# Fitting an antibody to an ArsR family regulator

A lone tryptophan near the end of the chain marks a largely helical site where greasy side chains lie among acidic ones. The target is an ArsR family transcriptional regulator from Bacillota, possibly just one domain of it, and the binder is an antibody Fv. Every structure and binding outcome here came from computation, and none from measurement.

Target: MWRNIGGVSVKKTLAITKALADENRLRIIMMVKDREACVCQIVEVIGNAPSTVSKHLSILKAAGLLDSYKQGRWIYYHRPARPSTAVEMALNFVFDSLKDSEVIAQDRLVGKVVCEQDPEELTKWQRER

Starting antibody: VH: QVQLQHSGGGLEQPGGSLRISCAASGFTISKSLISWVRQAPGKGLQWVSTITRRRGIQHYADSVRGRFTVSRDTSKNMVYLQMNSLRVEDTALYYCVKVFVYFLFWGQGTLVTVSS VL: DIQMTQSPATLSVSPGETVTLSCRASQSINNLLAWYRHKAGQAPMILVSGASNRASGAPARFSGSGYGTEFTLTITSLQSEDFAVYYCLQTDASSLTFGQGTKVEVK

Predicted complex (target, then binder):
């Protein structure tokens, strides 16, 4: 006897798996595991163009894999405070799978100092170099 | 121009207390990652303490943890280092430092001498 | 914890020489490495940021290279003001990690 949970569950699960199917989106998830970051800070760590990073963040947010808030003109992204069960399991899979990754360790090293920078000052510096 | 001006150094006895401070101009302390660094006579540069930008989280080197307190006053655009239970080995030239990515912006330093 | 090891500890050279200083990190720090020149009684002066980018105001005779764990600073045609202590450092939000310094002194 099977319950029909396929429509909503399958669609929601598919959105999560599609969002995870990108190296840079996995790096962003790990970057915001323990801290919050805006686009310019993620750009400094990951290295993609600001528009590309914004698209990644939109995909991740739509899948529920991260949340954001606005402070002034800046949007800060962070791990969800109250993830669904499916999102929580997906995040734990990513965290556990990548905990010993050298790429992630390097990203987190850079992120420790970059995420403490004023977004206005960092963005200005990025444009001028 | 980013500038950091020190005050509050001097002579103190072991077990005593002293507060040193640093006034910022050309940038906002509450929007910045600020560290204290010291250099004892004949020694290299040693990190002492950091106060983070967003949450004002305080970090300390093991040699000063529990004795020193870093703080800031956003209305005066100042950062402070309160040094308690001073030891002779705390004798050094103390610098406040703005940390921006790989860049350090240094004050001129203030001398703290701890001797009997 | 990341450790920064500089070599040599002391370098005795004549003005006009070209010297190379080394810095090694205990684990990869990408390009999060800066070089500073420090004369006694003065604030340290930045020479190189991001491992290879000469800082504004730093003389053209300074150049840096490296990525990951191995970094070098090269000083061509050493001037009188270059007899000083040189530090490499890695920045972090919770601390600053300095190498122990390389003293460049006149032969």
């Amino acid at each position: 006897m099977w319950r029909n949970i396929g429509g909503v569950s399958v669609k929601k699960t598919l959105a999560i798996t599609k969002a995870l199917a990108d190296e840079n989106r996995l790096r962003i998830i790990m970057m915001v595991k323990d801290r919050e970051a805006c686009v310019c800070q993620i750009v400094e760590v990951i290295g993609n163009a600001p528009s590309t990073v914004s698209k990644h963040l939109s995909i991740l947010k739509a899948a529920g894999l991260l949340d954001s808030y606005k402070q002034g003109r800046w949007i800060y992204y962070h791990r969800p405070a109250r993830p669904s069960t499916a999102v929580e399991m997906a995040l734990n899979f990513v965290f556990d799978s990548l905990k010993d990754s050298e790429v992630i360790a390097q990203d987190r090293l850079v992120g420790k100092v970059v995420c403490e920078q004023d977004p206005e000052e960092l963005t200005k510096w990025q444009r001028e170099r | 121009q980013v500038q950091l001006q020190h005050s509050g150094g001097g002579l103190e006895q072991p077990g005593g207390s002293l507060r040193i401070s640093c006034a910022a101009s050309g940038f906002t302390i509450s929007k910045s990652l600020i560290s204290w660094v010291r250099q004892a006579p004949g020694k290299g540069l040693q990190w002492v303490s950091t106060i983070t930008r967003r949450r004002g989280i305080q970090h300390y080197a093991d040699s000063v943890r529990g004795r020193f307190t870093v703080s800031r006053d956003t209305s005066k655009n100042m950062v402070y280092l309160q040094m308690n239970s001073l030891r002779v080995e705390d004798t050094a030239l103390y610098y406040c430092v703005k940390v921006f990515v790989y860049f350090l912006f240094w004050g001129q330093g203030t001398l703290v001498t701890v001797s009997s | 914890d990341i450790q920064m090891t500089q070599s040599p500890a002391t370098l005795s050279v004549s003005p006009g020489e070209t010297v190379t200083l080394s810095c090694r990190a205990s684990q990869s720090i990408n390009n999060l490495l800066a070089w500073y020149r420090h004369k006694a009684g003065q604030a340290p002066m930045i020479l190189v940021s991001g491992a290879s980018n000469r800082a504004s105001g730093a003389p053209a005779r300074f150049s840096g290279s490296g990525y990951g764990t191995e970094f070098t600073l090269t000083i061509t045609s050493l001037q009188s003001e270059d007899f000083a202590v040189y530090y490499c450092l890695q920045t972090d939000a919770s601390s600053l990690t300095f190498g122990q310094g390389t003293k460049v002194e006149v032969k």

Antibody residues are labelled HC (heavy chain) or LC (light chain), with sequential numbering along each chain; unlabelled residues belong to the target. Each mutant was built from and compared with the reference, the best design up to that point.

## Isoleucine in place of HC Lys31 and HC Arg54

In the starting design, HC Lys31 of CDR-H1 rested against Asp118. HC Arg54 of CDR-H2 formed a salt bridge with Glu36, hydrogen-bonded to Tyr69 and Gln71, and leaned on Tyr76. Binding-wise, the double isoleucine mutant was predicted to be impaired.

HC Ile31 still met Asp118, but HC Ile54 found no lasting partner. Removing positive charge near acidic residues may have been costly, though neither replacement could be blamed individually.

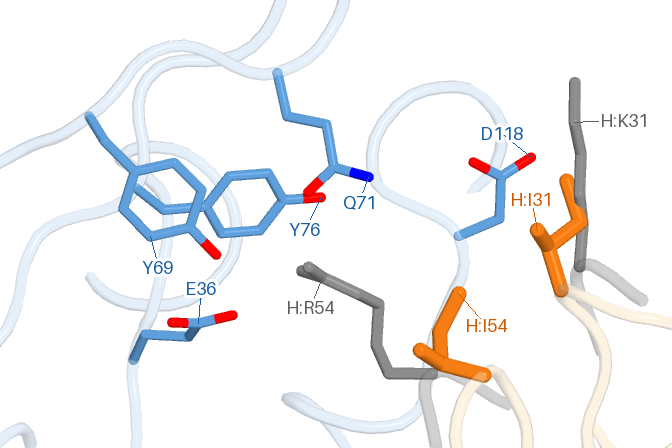
Isoleucine in place of HC Lys31 and HC Arg54 near Glu36, Tyr69, Gln71, Tyr76 and Asp118, with old side chains gray, new ones orange and target residues blue. Dashes in these pictures mark polar contacts in a single prediction; the text goes by what most predictions agree on, which may be fewer bonds.

## Histidine in place of HC Lys98, tyrosine in place of HC Phe100

Within CDR-H3, HC Lys98 paired with Glu121, while HC Phe100 lay against Gln117, Glu121, Leu122 and Trp125. This mutant's predicted hold on the target was much weaker.

It could not be placed reliably, so its contacts were unknown. Histidine is shorter than lysine and mostly uncharged, and tyrosine adds a hydroxyl that may fit poorly in a greasy patch; either could have mattered.

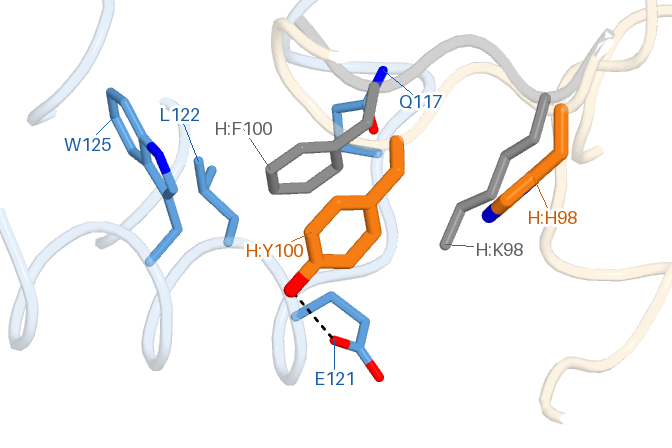
Histidine in place of HC Lys98 and tyrosine in place of HC Phe100, with Gln117, Glu121, Leu122 and Trp125.

## Aspartate in place of HC Val99, lysine in place of LC Asp92

HC Val99 only grazed Gln117, and LC Asp92 of CDR-L3 brushed Lys112 and Val113. Modelled recognition of the target was far poorer.

The antibody docked differently, with HC Asp99 out of steady contact and LC Lys92 just reaching Leu109. Putting a charge at a hydrophobic position, or reversing one beside Lys112, could have upset the original arrangement.

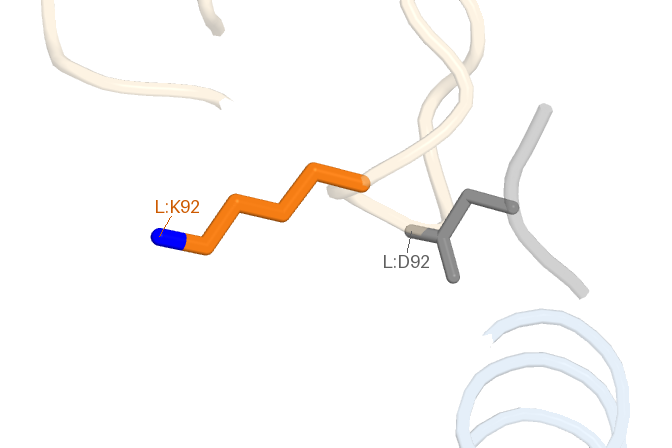
Lysine in place of LC Asp92, with the old binder laid onto the new pose and no target residue close enough to draw.

## Isoleucine in place of HC Val99, alanine in place of LC Asn30

HC Val99 lay at the edge of Gln117, and LC Asn30 of CDR-L1 sat against Gln106. This mutant was expected to bind more tightly than the reference, and both replacements were carried forward.

HC Ile99 lightly touched Val113 and Gln117, and LC Ala30 stayed against Gln106. New hydrogen bonds joined HC Tyr102 to Glu44 and framework residue LC Tyr67 to Gln106, while HC Arg54 let go of Gln71 and Tyr76. The pair may have worked indirectly, by letting neighbors settle.

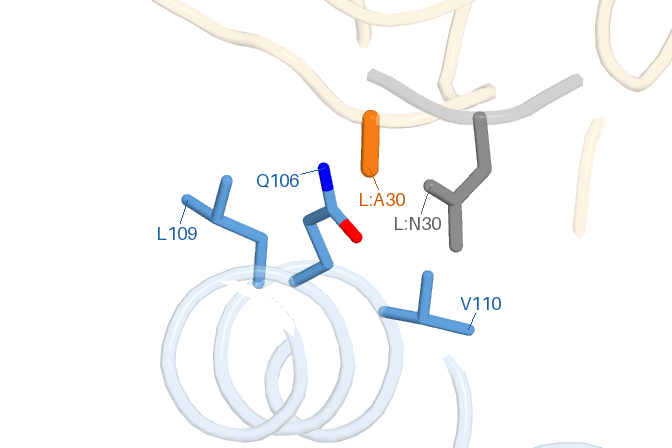
Alanine in place of LC Asn30, beside Gln106, Leu109 and Val110.

## Valine in place of HC Arg54

HC Arg54 now bridged to Glu36, hydrogen-bonded to Tyr69 and made a backbone hydrogen bond to Glu116. When binding was computed, the replacement helped, and this mutant became the reference.

HC Val54 kept the backbone bond and nestled against Glu116. Arginine's polar contacts were evidently dispensable here, perhaps because exposed salt bridges repay little of the cost of ordering a long side chain. Hydrophobicity alone was no explanation, since the similar isoleucine had made no steady contact, albeit in another background and with HC Lys31 also replaced.

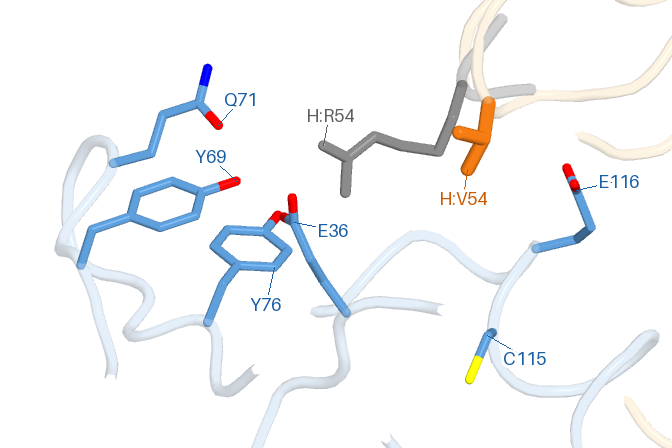
Valine in place of HC Arg54, with Glu36, Tyr69, Tyr76, Cys115 and Glu116.

## Leucine in place of HC Val101, threonine in place of LC Asn53

HC Val101 touched Trp125, whereas LC Asn53 of CDR-L2 had no regular partner. Predicted affinity turned out about the same, and neither replacement was kept.

HC Leu101 reached Val114 and Gln117 as well as Trp125, and LC Thr53 stayed clear of the target. A salt bridge between LC Asp92 and Lys112 disappeared, possibly offsetting the extra packing.

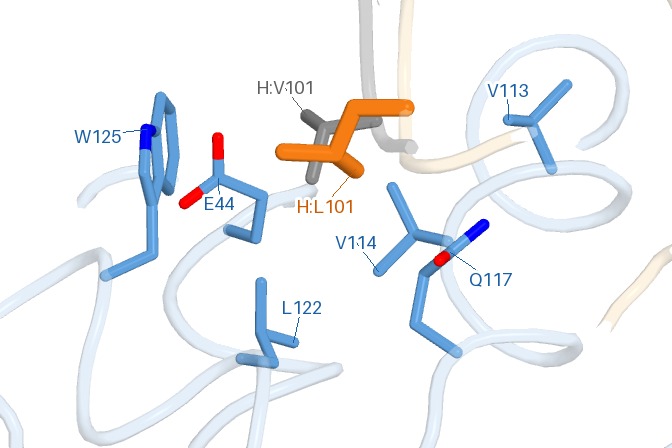
Leucine in place of HC Val101, among Val113, Val114, Gln117, Leu122 and Trp125.

## Leucine in place of HC Val101, isoleucine in place of HC Phe103

Both original CDR-H3 residues leaned on Trp125. In binding terms, the mutant was predicted to be improved, and it became the reference.

HC Leu101 now spanned Val114, Gln117, Leu122 and Trp125, while HC Ile103 lost touch with the target. LC Ala93 shifted from Lys112 to Val113, and the LC Asp92 salt bridge again broke. Since leucine had brought no gain in the previous pairing, removing the bulky ring may have let it sit deeper in the hydrophobic patch.

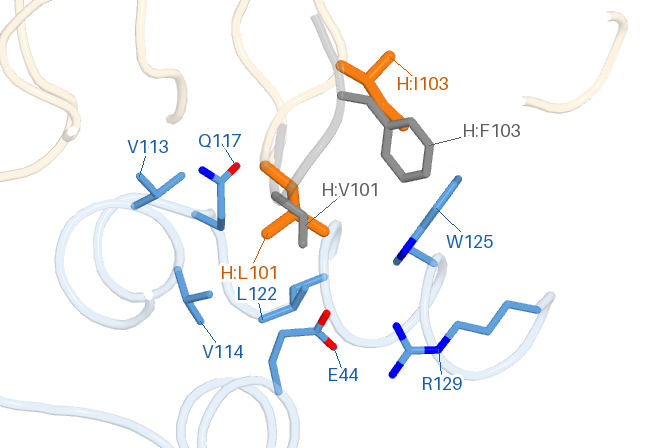
Leucine in place of HC Val101 and isoleucine in place of HC Phe103, near Val114, Gln117, Leu122 and Trp125.

## Glycine in place of LC Ala51

LC Ala51 of CDR-L2 had no steady contact with the target. The mutant's modelled grip was essentially unchanged, and the reference stood.

Glycine made no contact either, so the missing methyl group probably mattered little, although LC Tyr67 stopped packing against Gln106.

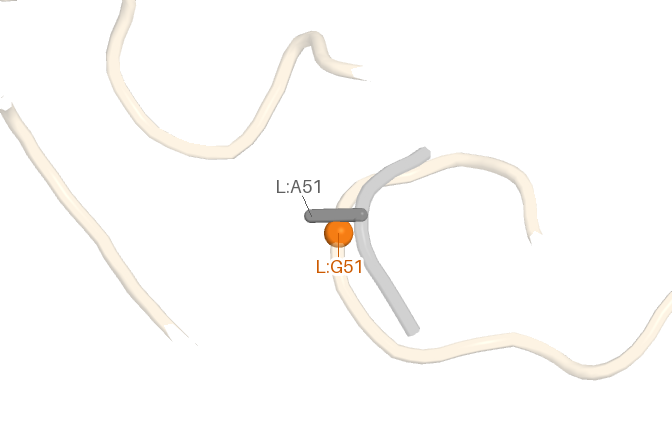
Glycine in place of LC Ala51, with no target residue near enough to show.

## Lysine in place of HC Arg53, threonine in place of LC Ala93

HC Arg53 hydrogen-bonded to the backbone of Cys115, made a backbone bond to Glu116, and lay along Glu116, Gln117 and Asp118. LC Ala93 touched Val113 and Glu116. Predicted recognition of the target was poorer.

HC Lys53 retained the Glu116 bond but lost Cys115 and Asp118, and LC Thr93 traded Val113 for Lys112. Lysine preserves charge but lacks arginine's flat, hydrogen-bonding guanidinium group, a plausible cause, though threonine may have contributed.

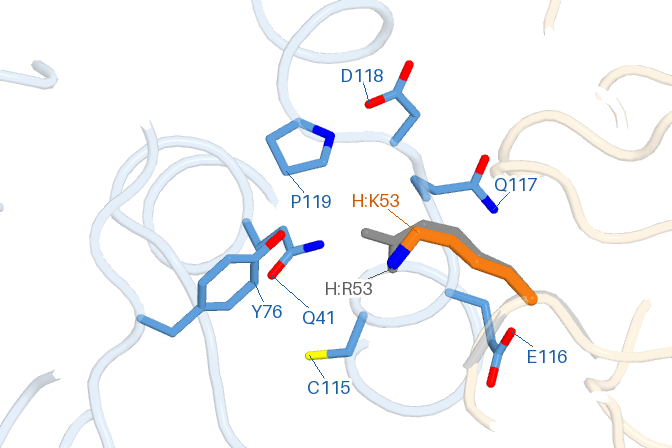
Lysine in place of HC Arg53, alongside Cys115, Glu116, Gln117 and Asp118.

## Glycine in place of HC Ile99 and LC Leu32

HC Ile99 skimmed Gln117, and LC Leu32 of CDR-L1 covered Leu109 and Val110. This mutant was expected to bind far less tightly than the reference.

LC Gly32 lost both partners, HC Gly99 still only skimmed Gln117, and the antibody shifted, breaking the bond from HC Arg53 to Cys115. The glycines probably removed hydrophobic support and loosened their loops.

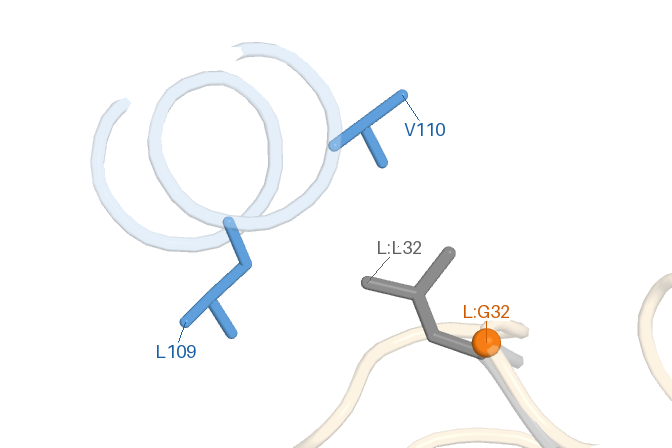
Glycine in place of LC Leu32, opposite Leu109 and Val110.

## Phenylalanine in place of HC Leu33, valine in place of HC Thr52

HC Leu33 made glancing contact with Glu116, and HC Thr52 pressed against it. In the computed comparison, these replacements hurt binding badly.

HC Phe33 packed against Glu116, but HC Val52 came away, and HC Arg53 and HC Val54 lost their hydrogen bonds to Cys115 and Glu116. The larger ring may have pushed CDR-H2 aside, or the loop may have needed threonine's hydroxyl.

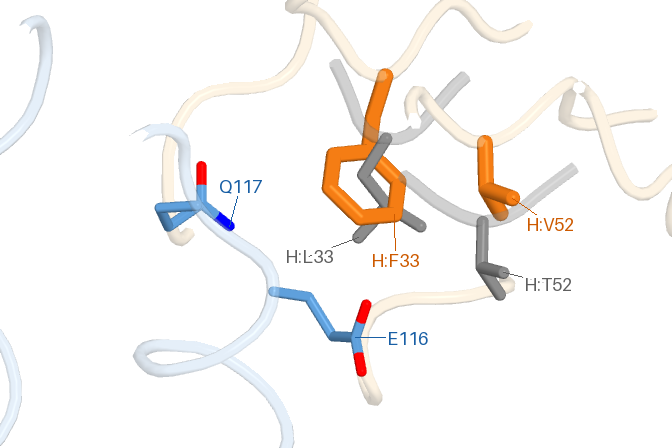
Phenylalanine in place of HC Leu33 and valine in place of HC Thr52, near Glu116 and Gln117.

## Threonine in place of LC Asn53

LC Asn53 still had no regular partner on the target. Computed affinity after this single replacement came out about level, so it was not adopted.

Threonine likewise stayed out of contact. Its neutrality suggested that it had not been masking a benefit from HC Leu101 in their earlier pairing.

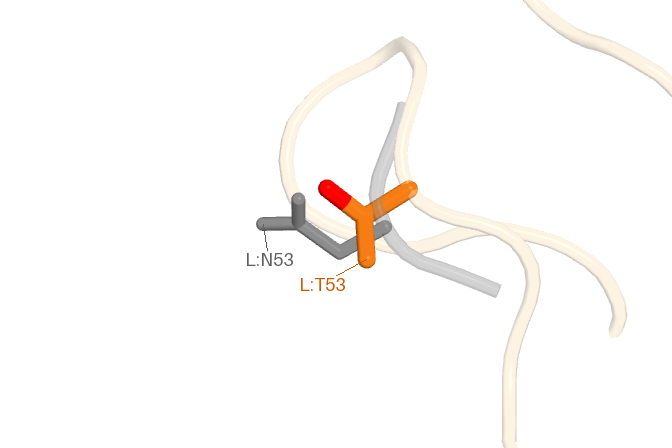
Threonine in place of LC Asn53, with no target residue close enough to draw.

## Threonine in place of HC Arg53

HC Arg53 ran along the stretch from Cys115 to Asp118, hydrogen-bonding to Cys115 and Glu116. Binding of this mutant was predicted to be impaired.

HC Thr53 kept the backbone bond to Glu116 and added a further hydrogen bond there, but no longer reached Cys115, Gln117 or Asp118. Neighboring HC Val54 also lost Glu116. Together with the lysine mutant, this suggested that arginine's reach and head group both mattered.

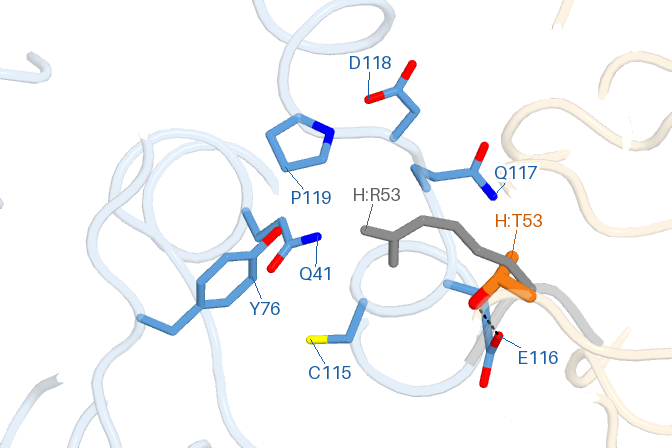
Threonine in place of HC Arg53, with Cys115, Glu116, Gln117 and Asp118.

## Threonine in place of HC Gln58

HC Gln58 of CDR-H2 made no lasting contact with the target. The mutant's predicted hold was about the same, leaving the reference in place.

Threonine found no partner either, as expected for a position outside the interface.

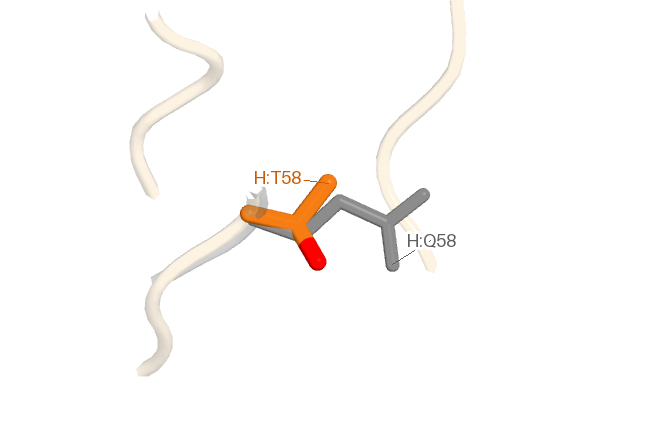
Threonine in place of HC Gln58, with no target residue near enough to show.

## The resulting antibody

The best design carried HC Val54, HC Ile99, HC Leu101, HC Ile103 and LC Ala30. It was predicted to bind far better than the starting antibody, through a confidently modelled interface.

Final antibody: VH: QVQLQHSGGGLEQPGGSLRISCAASGFTISKSLISWVRQAPGKGLQWVSTITRVRGIQHYADSVRGRFTVSRDTSKNMVYLQMNSLRVEDTALYYCVKIFLYILFWGQGTLVTVSS VL: DIQMTQSPATLSVSPGETVTLSCRASQSIANLLAWYRHKAGQAPMILVSGASNRASGAPARFSGSGYGTEFTLTITSLQSEDFAVYYCLQTDASSLTFGQGTKVEVK

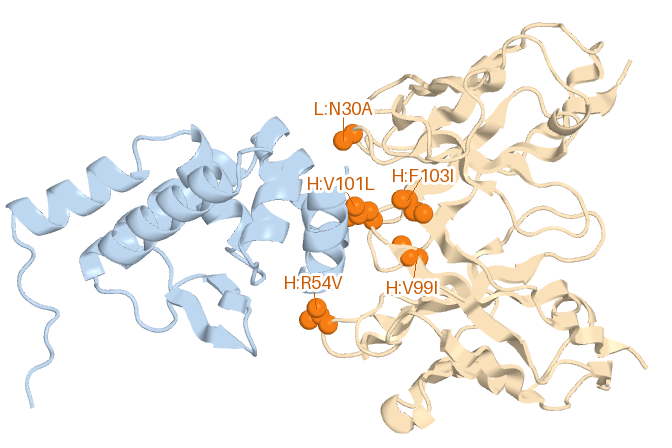
The whole final complex, with the target pale blue, the binder pale orange and side chains that differ from the start as orange spheres.

## What this target wants

The predictions favored hydrophobic cover for the target's helices: HC Phe100 and HC Leu101 against Leu122 and Trp125, LC Leu32 over Leu109 and Val110, and HC Tyr102, LC Thr91 and LC Ala93 around Val113. The best design also had isoleucine at HC 99 and HC 103 and alanine at LC 30, although these were introduced only in pairs.

Around Glu116, the models favored a snug CDR-H2, with threonine at HC 52, arginine at HC 53 reaching the Cys115 backbone, and compact valine at HC 54. HC Lys98 paired with Glu121, and LC Tyr67 hydrogen-bonded to Gln106.

The predictions argued against shortening HC Arg53. On the evidence of paired replacements, they also disfavored crowding Glu116, disturbing HC Lys98 and HC Phe100, placing new charges at HC 99 and LC 92, and stripping hydrophobic side chains down to glycine. Replacements at LC 51, LC 53 and HC 58, away from the target, made little predicted difference.